Minibinder design against 1,2-phenylacetyl-CoA epoxidase, subunit D

The site on 1,2-phenylacetyl-CoA epoxidase, subunit D poses a problem of mixed chemistry. It consists mostly of loops, where prolines and hydrophobic side chains lie among hydroxyls, carboxylates and exposed backbone. A binder has to cover nonpolar surface without leaving polar groups buried and unpaired.

Target sequence: MPAESELVDALKEVIDPELMVNIVDLGLVYEVTPPTEEGGEAKVSMTLTSPACPAGPQIMQNAKAAVERVEGVGECDVTLTMDPPWSPERMTEDARDQLGIF

Starting binder, 71 residues: SRRRNLARLDILFRVYEIKVERGEGRREFERVKRRLIRVLRELAREEGDEEFGEEGLRELERRMEEVLRRN

Predicted complex (target, then binder):
Amino acid sequence: MPAESELVDALKEVIDPELMVNIVDLGLVYEVTPPTEEGGEAKVSMTLTSPACPAGPQIMQNAKAAVERVEGVGECDVTLTMDPPWSPERMTEDARDQLGIF
Amino acid sequence: SRRRNLARLDILFRVYEIKVERGEGRREFERVKRRLIRVLRELAREEGDEEFGEEGLRELERRMEEVLRRN
């Protein structure tokens, strides 16, 4: 069965198309739950930088696909939450450097 | 791209709002303000549109003053 870290690594392939930074470094991924059995369901709880983000549906679809490509994952359920709301403080230093903000 | 640059400015403005709302000292939100203005000017130069930068700066200043007024 895949470890949580393998799912997180897969999620780093998912790019926010507005910012061109991966969703893990942007601090958009809140929880990742691996499947409890081989081929089971993974769960991802995530947010968006803005409630009105036009790329939201695409990002969520890409996150689902990325996790489902991990060996041992059957399906991935991606849930959007605004609780807590996203904050720029959640970004890693690398994301801040890529965006030219501190 | 213009869309990416606008998204970056939106994030920086949200940082400014948060610092003002939290009552962080004047030096802290002024530091963020200066960064925001610098990024706007850099982006205007990259777009080759100085009029965009001047209009953008005036609009940004209006929005920042409104945030201060509310808090």

All structures and binding effects here are computed, not measured, and may be mistaken.

The starting binder engages mainly through helix 1. Its Ala7 rests on target Leu19, its Ile11 on target Leu19, Trp86 and Pro88, and its Arg4 and Arg8 hydrogen-bond to target backbone. Each step makes replacements in the incumbent, the best design so far, and is compared with it.

Step 1. R14Q/R22E, in helix 1, ranks about the same as the start and is not kept. Binder Arg14 has no steady partner, whereas Gln14 hydrogen-bonds to the backbone of target Thr49 and lies against target Trp86 and Pro88. Binder Glu22, however, turns a salt bridge with target Glu89 into a meeting of like charges. Gains and losses may cancel, with a new salt bridge from binder Arg3 to target Glu18 also in the balance.

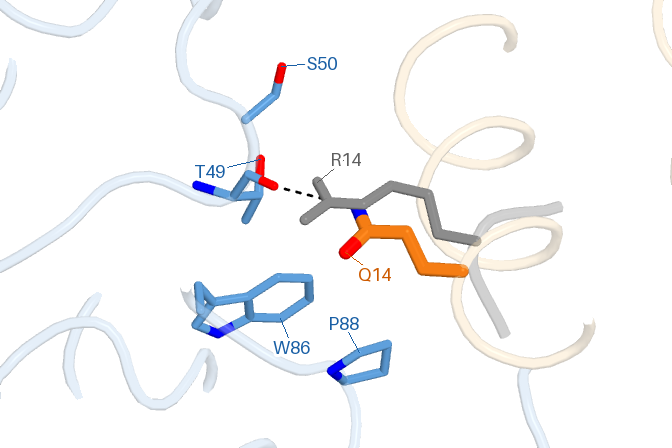
R14Q beside target Thr49, Ser50, Trp86 and Pro88, with the old side chain gray, the new one orange and target residues blue. Throughout, dashed lines are the polar contacts of just the one model drawn; the text counts only contacts that most of the models share.

Step 2. E17Q/K33R leaves predicted binding essentially unchanged. Binder position 17 in helix 1 loses a charge and position 33 in helix 2 keeps one, but neither steadily engages the target before or after. The start remains the incumbent.

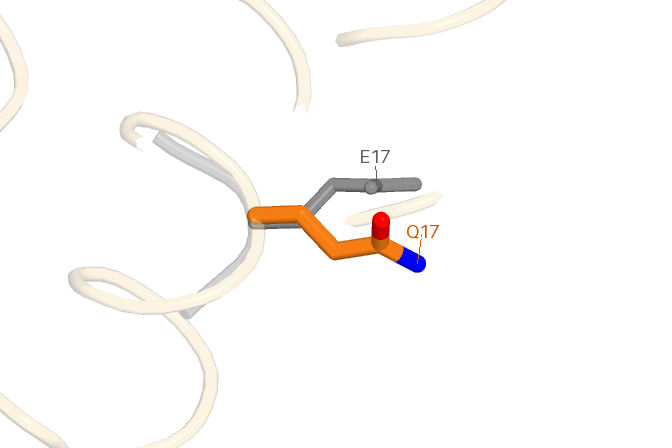
E17Q, with no target residue near enough to draw.

Step 3. A7Y, in helix 1, is predicted to destabilize the complex and is dropped. The methyl group of binder Ala7 sits against target Leu19, while the tyrosine variant cannot be placed reliably. A phenol ring probably needs more room than this close approach allows.

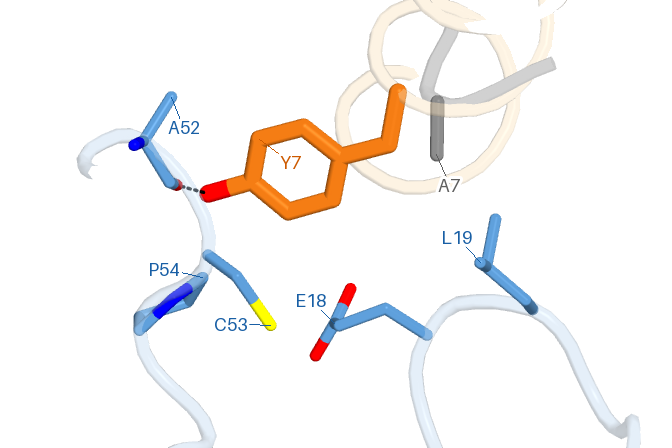
A7Y with target Glu18, Leu19, Ala52, Cys53 and Pro54.

Step 4. R58E/L60F, in helix 3, is expected neither to help nor to hurt. Neither position has a lasting target contact with its old or new side chain, which may be why a charge reversal and an added ring matter so little. Both are set aside.

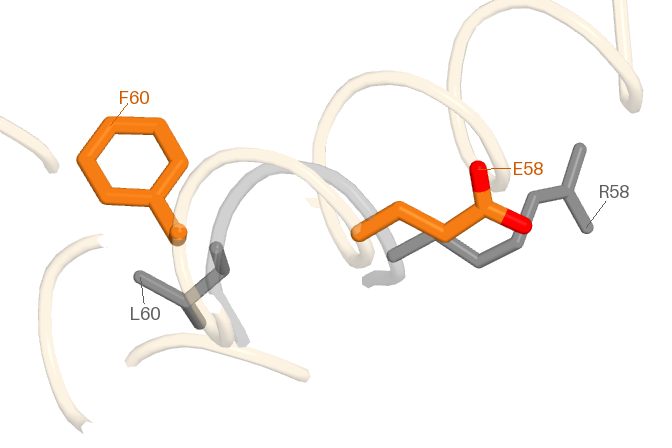
R58E/L60F, with no target residue within drawing range.

Step 5. R63L, also in helix 3, ranks level with the incumbent and is not adopted. The change from charged to nonpolar makes or breaks no steady contact with the target.

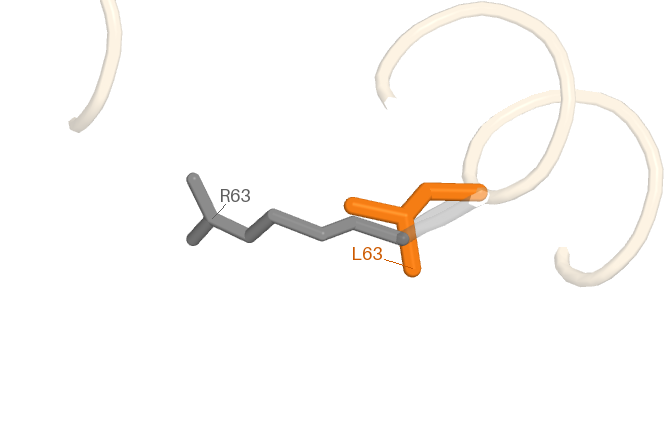
R63L, with no target residue close enough to show.

Step 6. R14Q/I18L is predicted to boost binding and becomes the incumbent. Binder Gln14 again replaces an unengaged arginine, bonding to the backbone of target Thr49 and resting on target Trp86 and Pro88. Binder position 18 moves its contact from target Pro88 to Glu89. Elsewhere, binder Ile11 trades target Pro88 for Ile101, and binder Arg35 leaves target Phe102. An amide suits exposed loop backbone and plausibly contributes, although this step does not separate the two replacements.

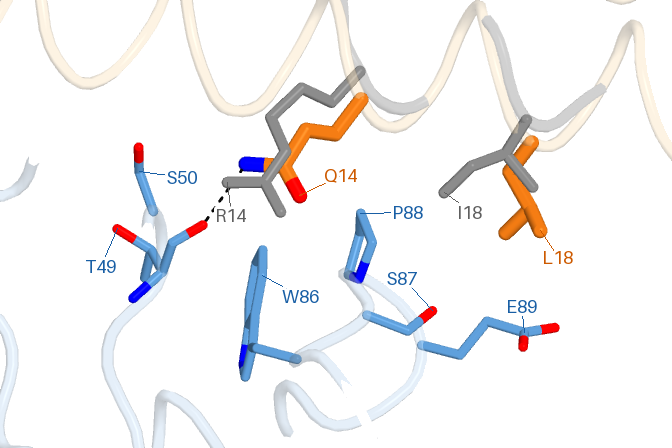
R14Q/I18L with target Thr49, Trp86, Pro88 and Glu89.

Step 7. I11W, in helix 1, ranks far worse and is discarded. Binder Ile11 nestles among target Leu19, Trp86 and Ile101, and with tryptophan no dependable arrangement of the complex emerges. Since both side chains are hydrophobic, the likely difficulty is the size and shape of the indole.

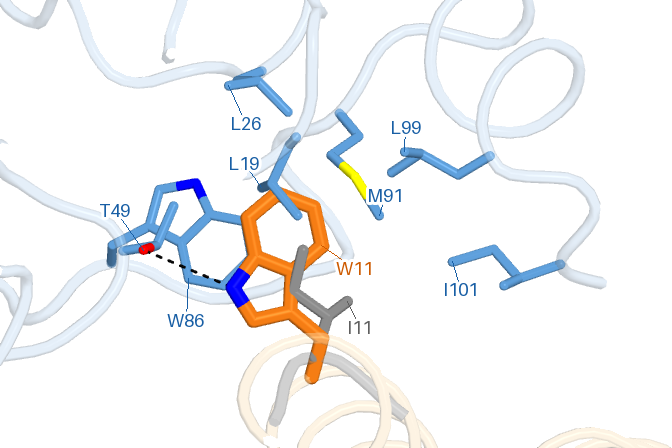
I11W among target Leu19, Trp86, Met91, Leu99 and Ile101.

Step 8. R4V/R8K/L12S/Q14V, all in helix 1, is predicted to bind much more weakly and is not kept. In the incumbent, binder Arg4 hydrogen-bonds to target backbone at Leu19 and Gln98, binder Arg8 at target Leu99, and binder Gln14 at target Thr49, while binder Leu12 covers target Ile101. The variant's placement is uncertain. Valine side chains cannot form hydrogen bonds and serine offers little nonpolar surface, so several losses may add up.

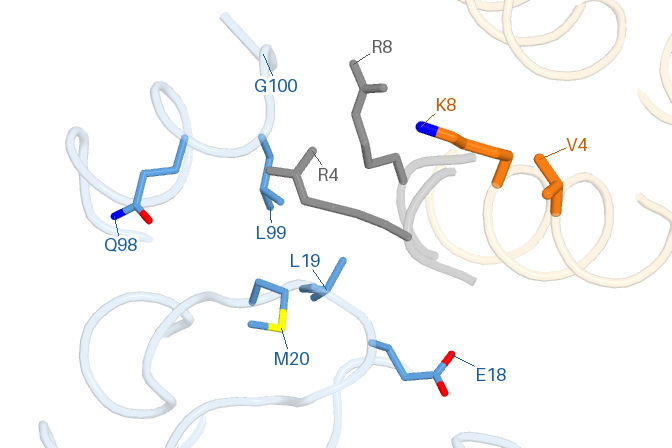
R4V/R8K, with the variant laid onto the earlier design's pose, near target Leu19, Gln98 and Leu99.

Step 9. Q14V/L18E/R35E/R63L is expected to hurt, so the incumbent stands. With no trustworthy model of the variant, only the old contacts offer clues. Binder Val14 cannot keep the bond to target Thr49, and binder Glu18 would bring an acid near target Glu89. In helix 2, binder Glu35 cannot donate the hydrogen bond that arginine gives to the backbone of target Gly100. Any of these could contribute.

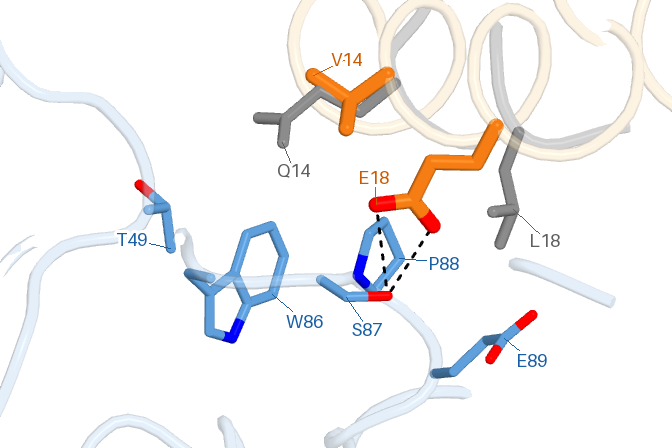
Q14V/L18E with target Thr49, Trp86, Pro88 and Glu89.

Step 10. D10T/F52M/E59Y/L60F is predicted to stabilize the complex, and all four replacements are carried forward. Binder Asp10 only grazes target Thr49 and Ser50, whereas Thr10 settles against that threonine. Three unengaged helix 3 positions join the interface: binder Met52 meets target Ala52, binder Tyr59 meets target Ser50 and Pro51, and binder Phe60 meets target Ser50. The binder shifts, its Arg3 reaching target Pro54 and its Leu18 target Pro88, while its Arg4 and Arg35 lose their bonds to target backbone. Broader coverage of this loop seems to outweigh those losses, but no single replacement can be credited.

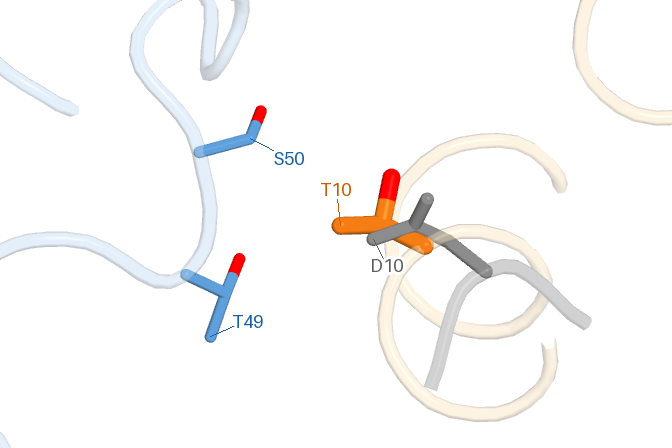
D10T beside target Thr49 and Ser50.

Step 11. G53Y, in helix 3, ranks better and becomes the incumbent. Binder Gly53 has no steady contact, and Tyr53 merely brushes target Ala52 and Pro54. Other contacts appear, however: binder Met52 with target Cys53, binder Glu55 with target Pro51, and a backbone hydrogen bond between binder Arg4 and target Glu18. The benefit may be indirect, since replacing a flexible glycine tends to steady a helix.

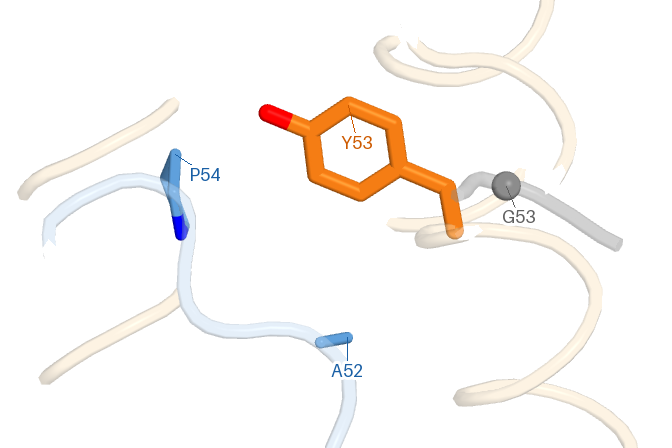
G53Y beside target Ala52 and Pro54.

Step 12. R63N is predicted to diminish binding and is dropped. Binder Arg63 now lightly touches target Pro85 and Trp86, which asparagine does not. Binder Ala7 also loses target Glu18, while binder Ile11 gains target Met91. Leucine is tolerated at binder position 63 in step 5, so the cost may reflect the newer pose or asparagine's poor fit to helices.

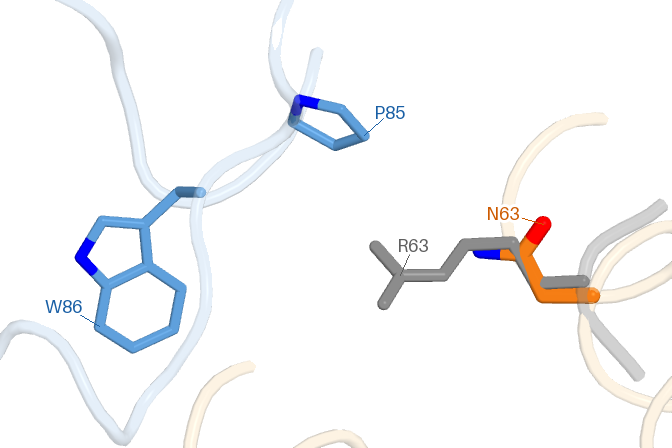
R63N with target Pro85 and Trp86.

Step 13. R2K/T10I/Q14N/L18M, in helix 1, ranks far worse and is rejected. Binder Asn14 still lies against target Trp86 and Pro88 but, being a methylene shorter than glutamine, lacks the bond to target Thr49. Binder Ile10 touches target Ser50 as well as Thr49, binder Met18 keeps leucine's partners, and binder position 2 stays unengaged. Binder Ala7 loses target Glu18. The missing hydrogen bond is a plausible cause, though it is not tested alone.

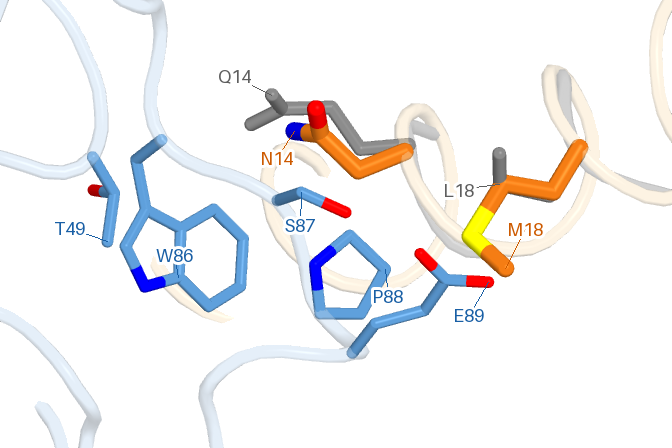
Q14N/L18M with target Thr49, Trp86, Pro88 and Glu89.

Step 14. L40H, in helix 2, makes no appreciable difference to predicted binding and is not kept. Leucine and histidine both just skim target Ala52, suggesting a peripheral position. Contacts of binder Ala7 with target Glu18 and binder Met52 with target Cys53 lapse without evident cost.

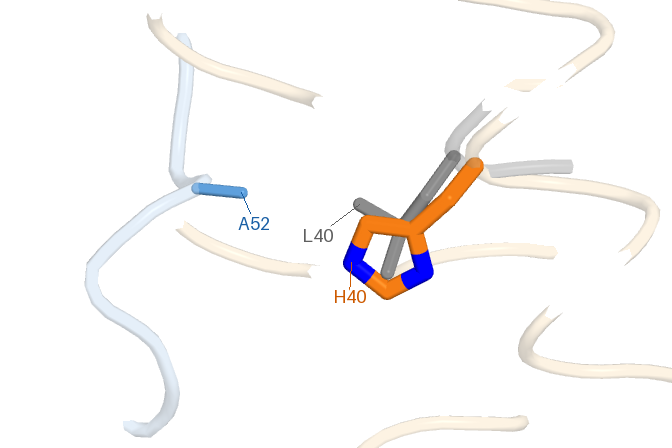
L40H beside target Ala52.

Step 15. L18Q ranks about even with the incumbent, which stays. Binder Leu18 leans on target Pro88 and Glu89, while glutamine keeps the proline contact and hydrogen-bonds to the glutamate. Binder Ile11 and Leu12 gain target Met91 and Ile101, respectively. The new bond may do little more than replace bonds to water.

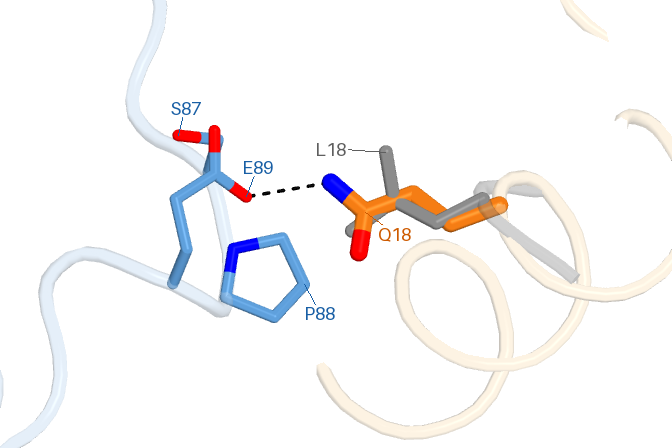
L18Q with target Ser87, Pro88 and Glu89.

Step 16. L18M is predicted to bind about as tightly as the incumbent and is not adopted. Methionine, similar in size to leucine, covers the same target Pro88 and Glu89. This suggests that the loss in step 13 involves the other replacements.

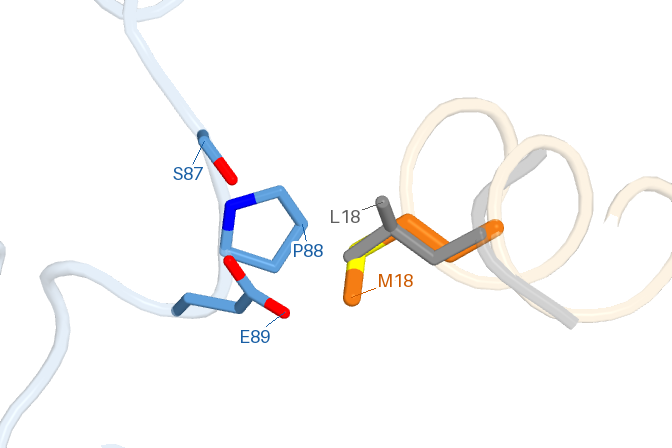
L18M with target Ser87, Pro88 and Glu89.

Step 17. V15F/Y59L is predicted to destabilize the complex severely and is discarded. In the incumbent, binder Val15 in helix 1 fits against target Pro88 and Ile101, and binder Tyr59 in helix 3 covers target Ser50 and Pro51. The variant has no reliable binding geometry. Crowding by phenylalanine, loss of the tyrosine ring, or both could be responsible.

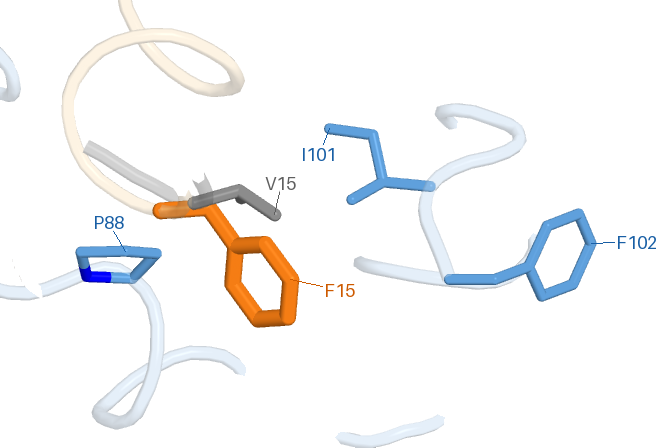
V15F with target Pro88, Ile101 and Phe102.

Step 18. R8E, in helix 1, is expected to be neutral, and the incumbent is retained. Binder Arg8's hydrogen bond to the backbone of target Leu99 gives way to glutamate lying against target Ile101. Binder Ile11 and Leu12 gain target Phe102 and Ile101, respectively, while binder Ala7 loses target Glu18. The added packing may compensate for the bond.

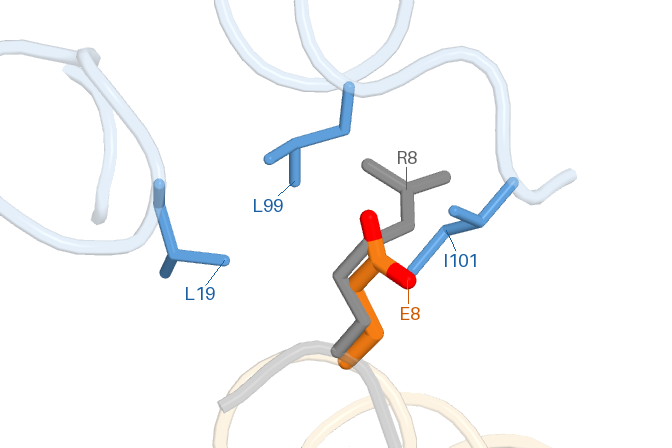
R8E with target Leu19, Leu99 and Ile101.

Step 19. T10S/K33R/Y59E/R63L is predicted to diminish binding sharply and is not kept. Binder Ser10 loses target Thr49, binder Glu59 loses target Ser50 and Pro51, and binder Leu63 loses the faint touch on target Pro85 and Trp86. Binder position 33 remains unengaged. The pose shifts, removing helix 1 contacts with target Glu18 and Pro54 and adding others with target Glu89, Gln98 and Ile101. Uncovering the target loop around Ser50 is a likely cause, but the loss cannot be assigned to one replacement.

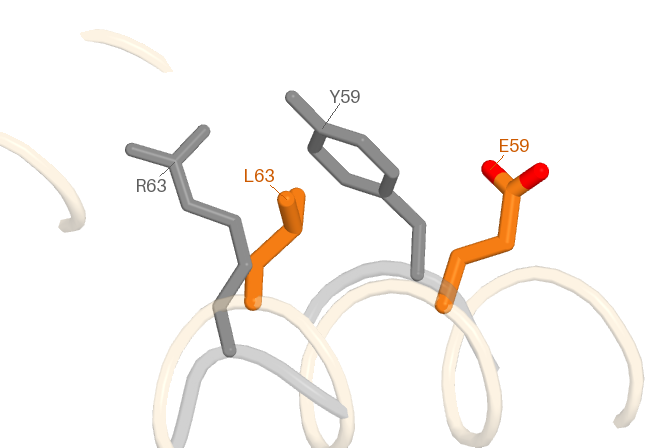
Y59E/R63L, with the old binder laid onto the new pose and no target residue near enough to draw.

The best design overall comes from step 11. It carries D10T/R14Q/I18L/F52M/G53Y/E59Y/L60F, ranks far better than the start, and has a confidently predicted interface.

Final binder: SRRRNLARLTILFQVYELKVERGEGRREFERVKRRLIRVLRELAREEGDEEMYEEGLRYFERRMEEVLRRN

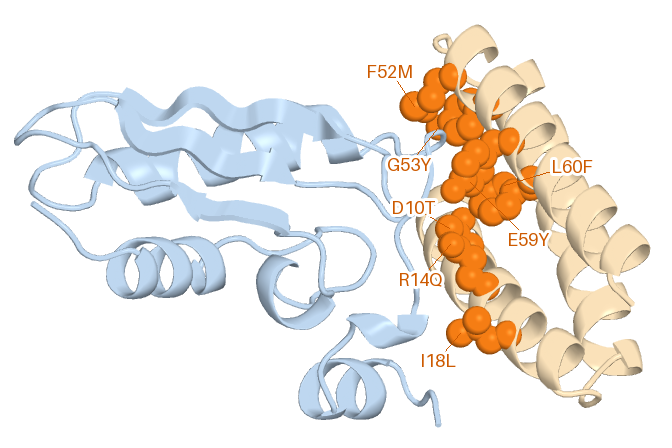
The final complex, with the target pale blue, the binder pale orange and side chains that differ from the start as orange spheres.

The predictions favor a binder that engages this target with two helices. On helix 1, they favor compact nonpolar side chains: Ala7 against target Leu19, Ile11 among target Leu19, Trp86 and Ile101, and Val15 against target Pro88 and Ile101. Binder Thr10 packs against target Thr49, and binder Gln14 supplies an amide long enough to reach that residue's backbone. Binder position 18 is more permissive, accepting leucine, methionine or glutamine, and position 8 tolerates a charge reversal.

On helix 3, the favored combination is Met52, Tyr59 and Phe60, which spreads nonpolar and aromatic surface over the target loop from Ser50 to Pro54. Tyrosine is preferred to glycine at binder position 53, and arginine to asparagine at 63.

The predictions argue against large aromatic rings at binder positions 7 and 11. Less certainly, because the evidence comes from combined replacements, they also argue against enlarging binder Val15, shortening binder Gln14, or giving up the ring of binder Tyr59.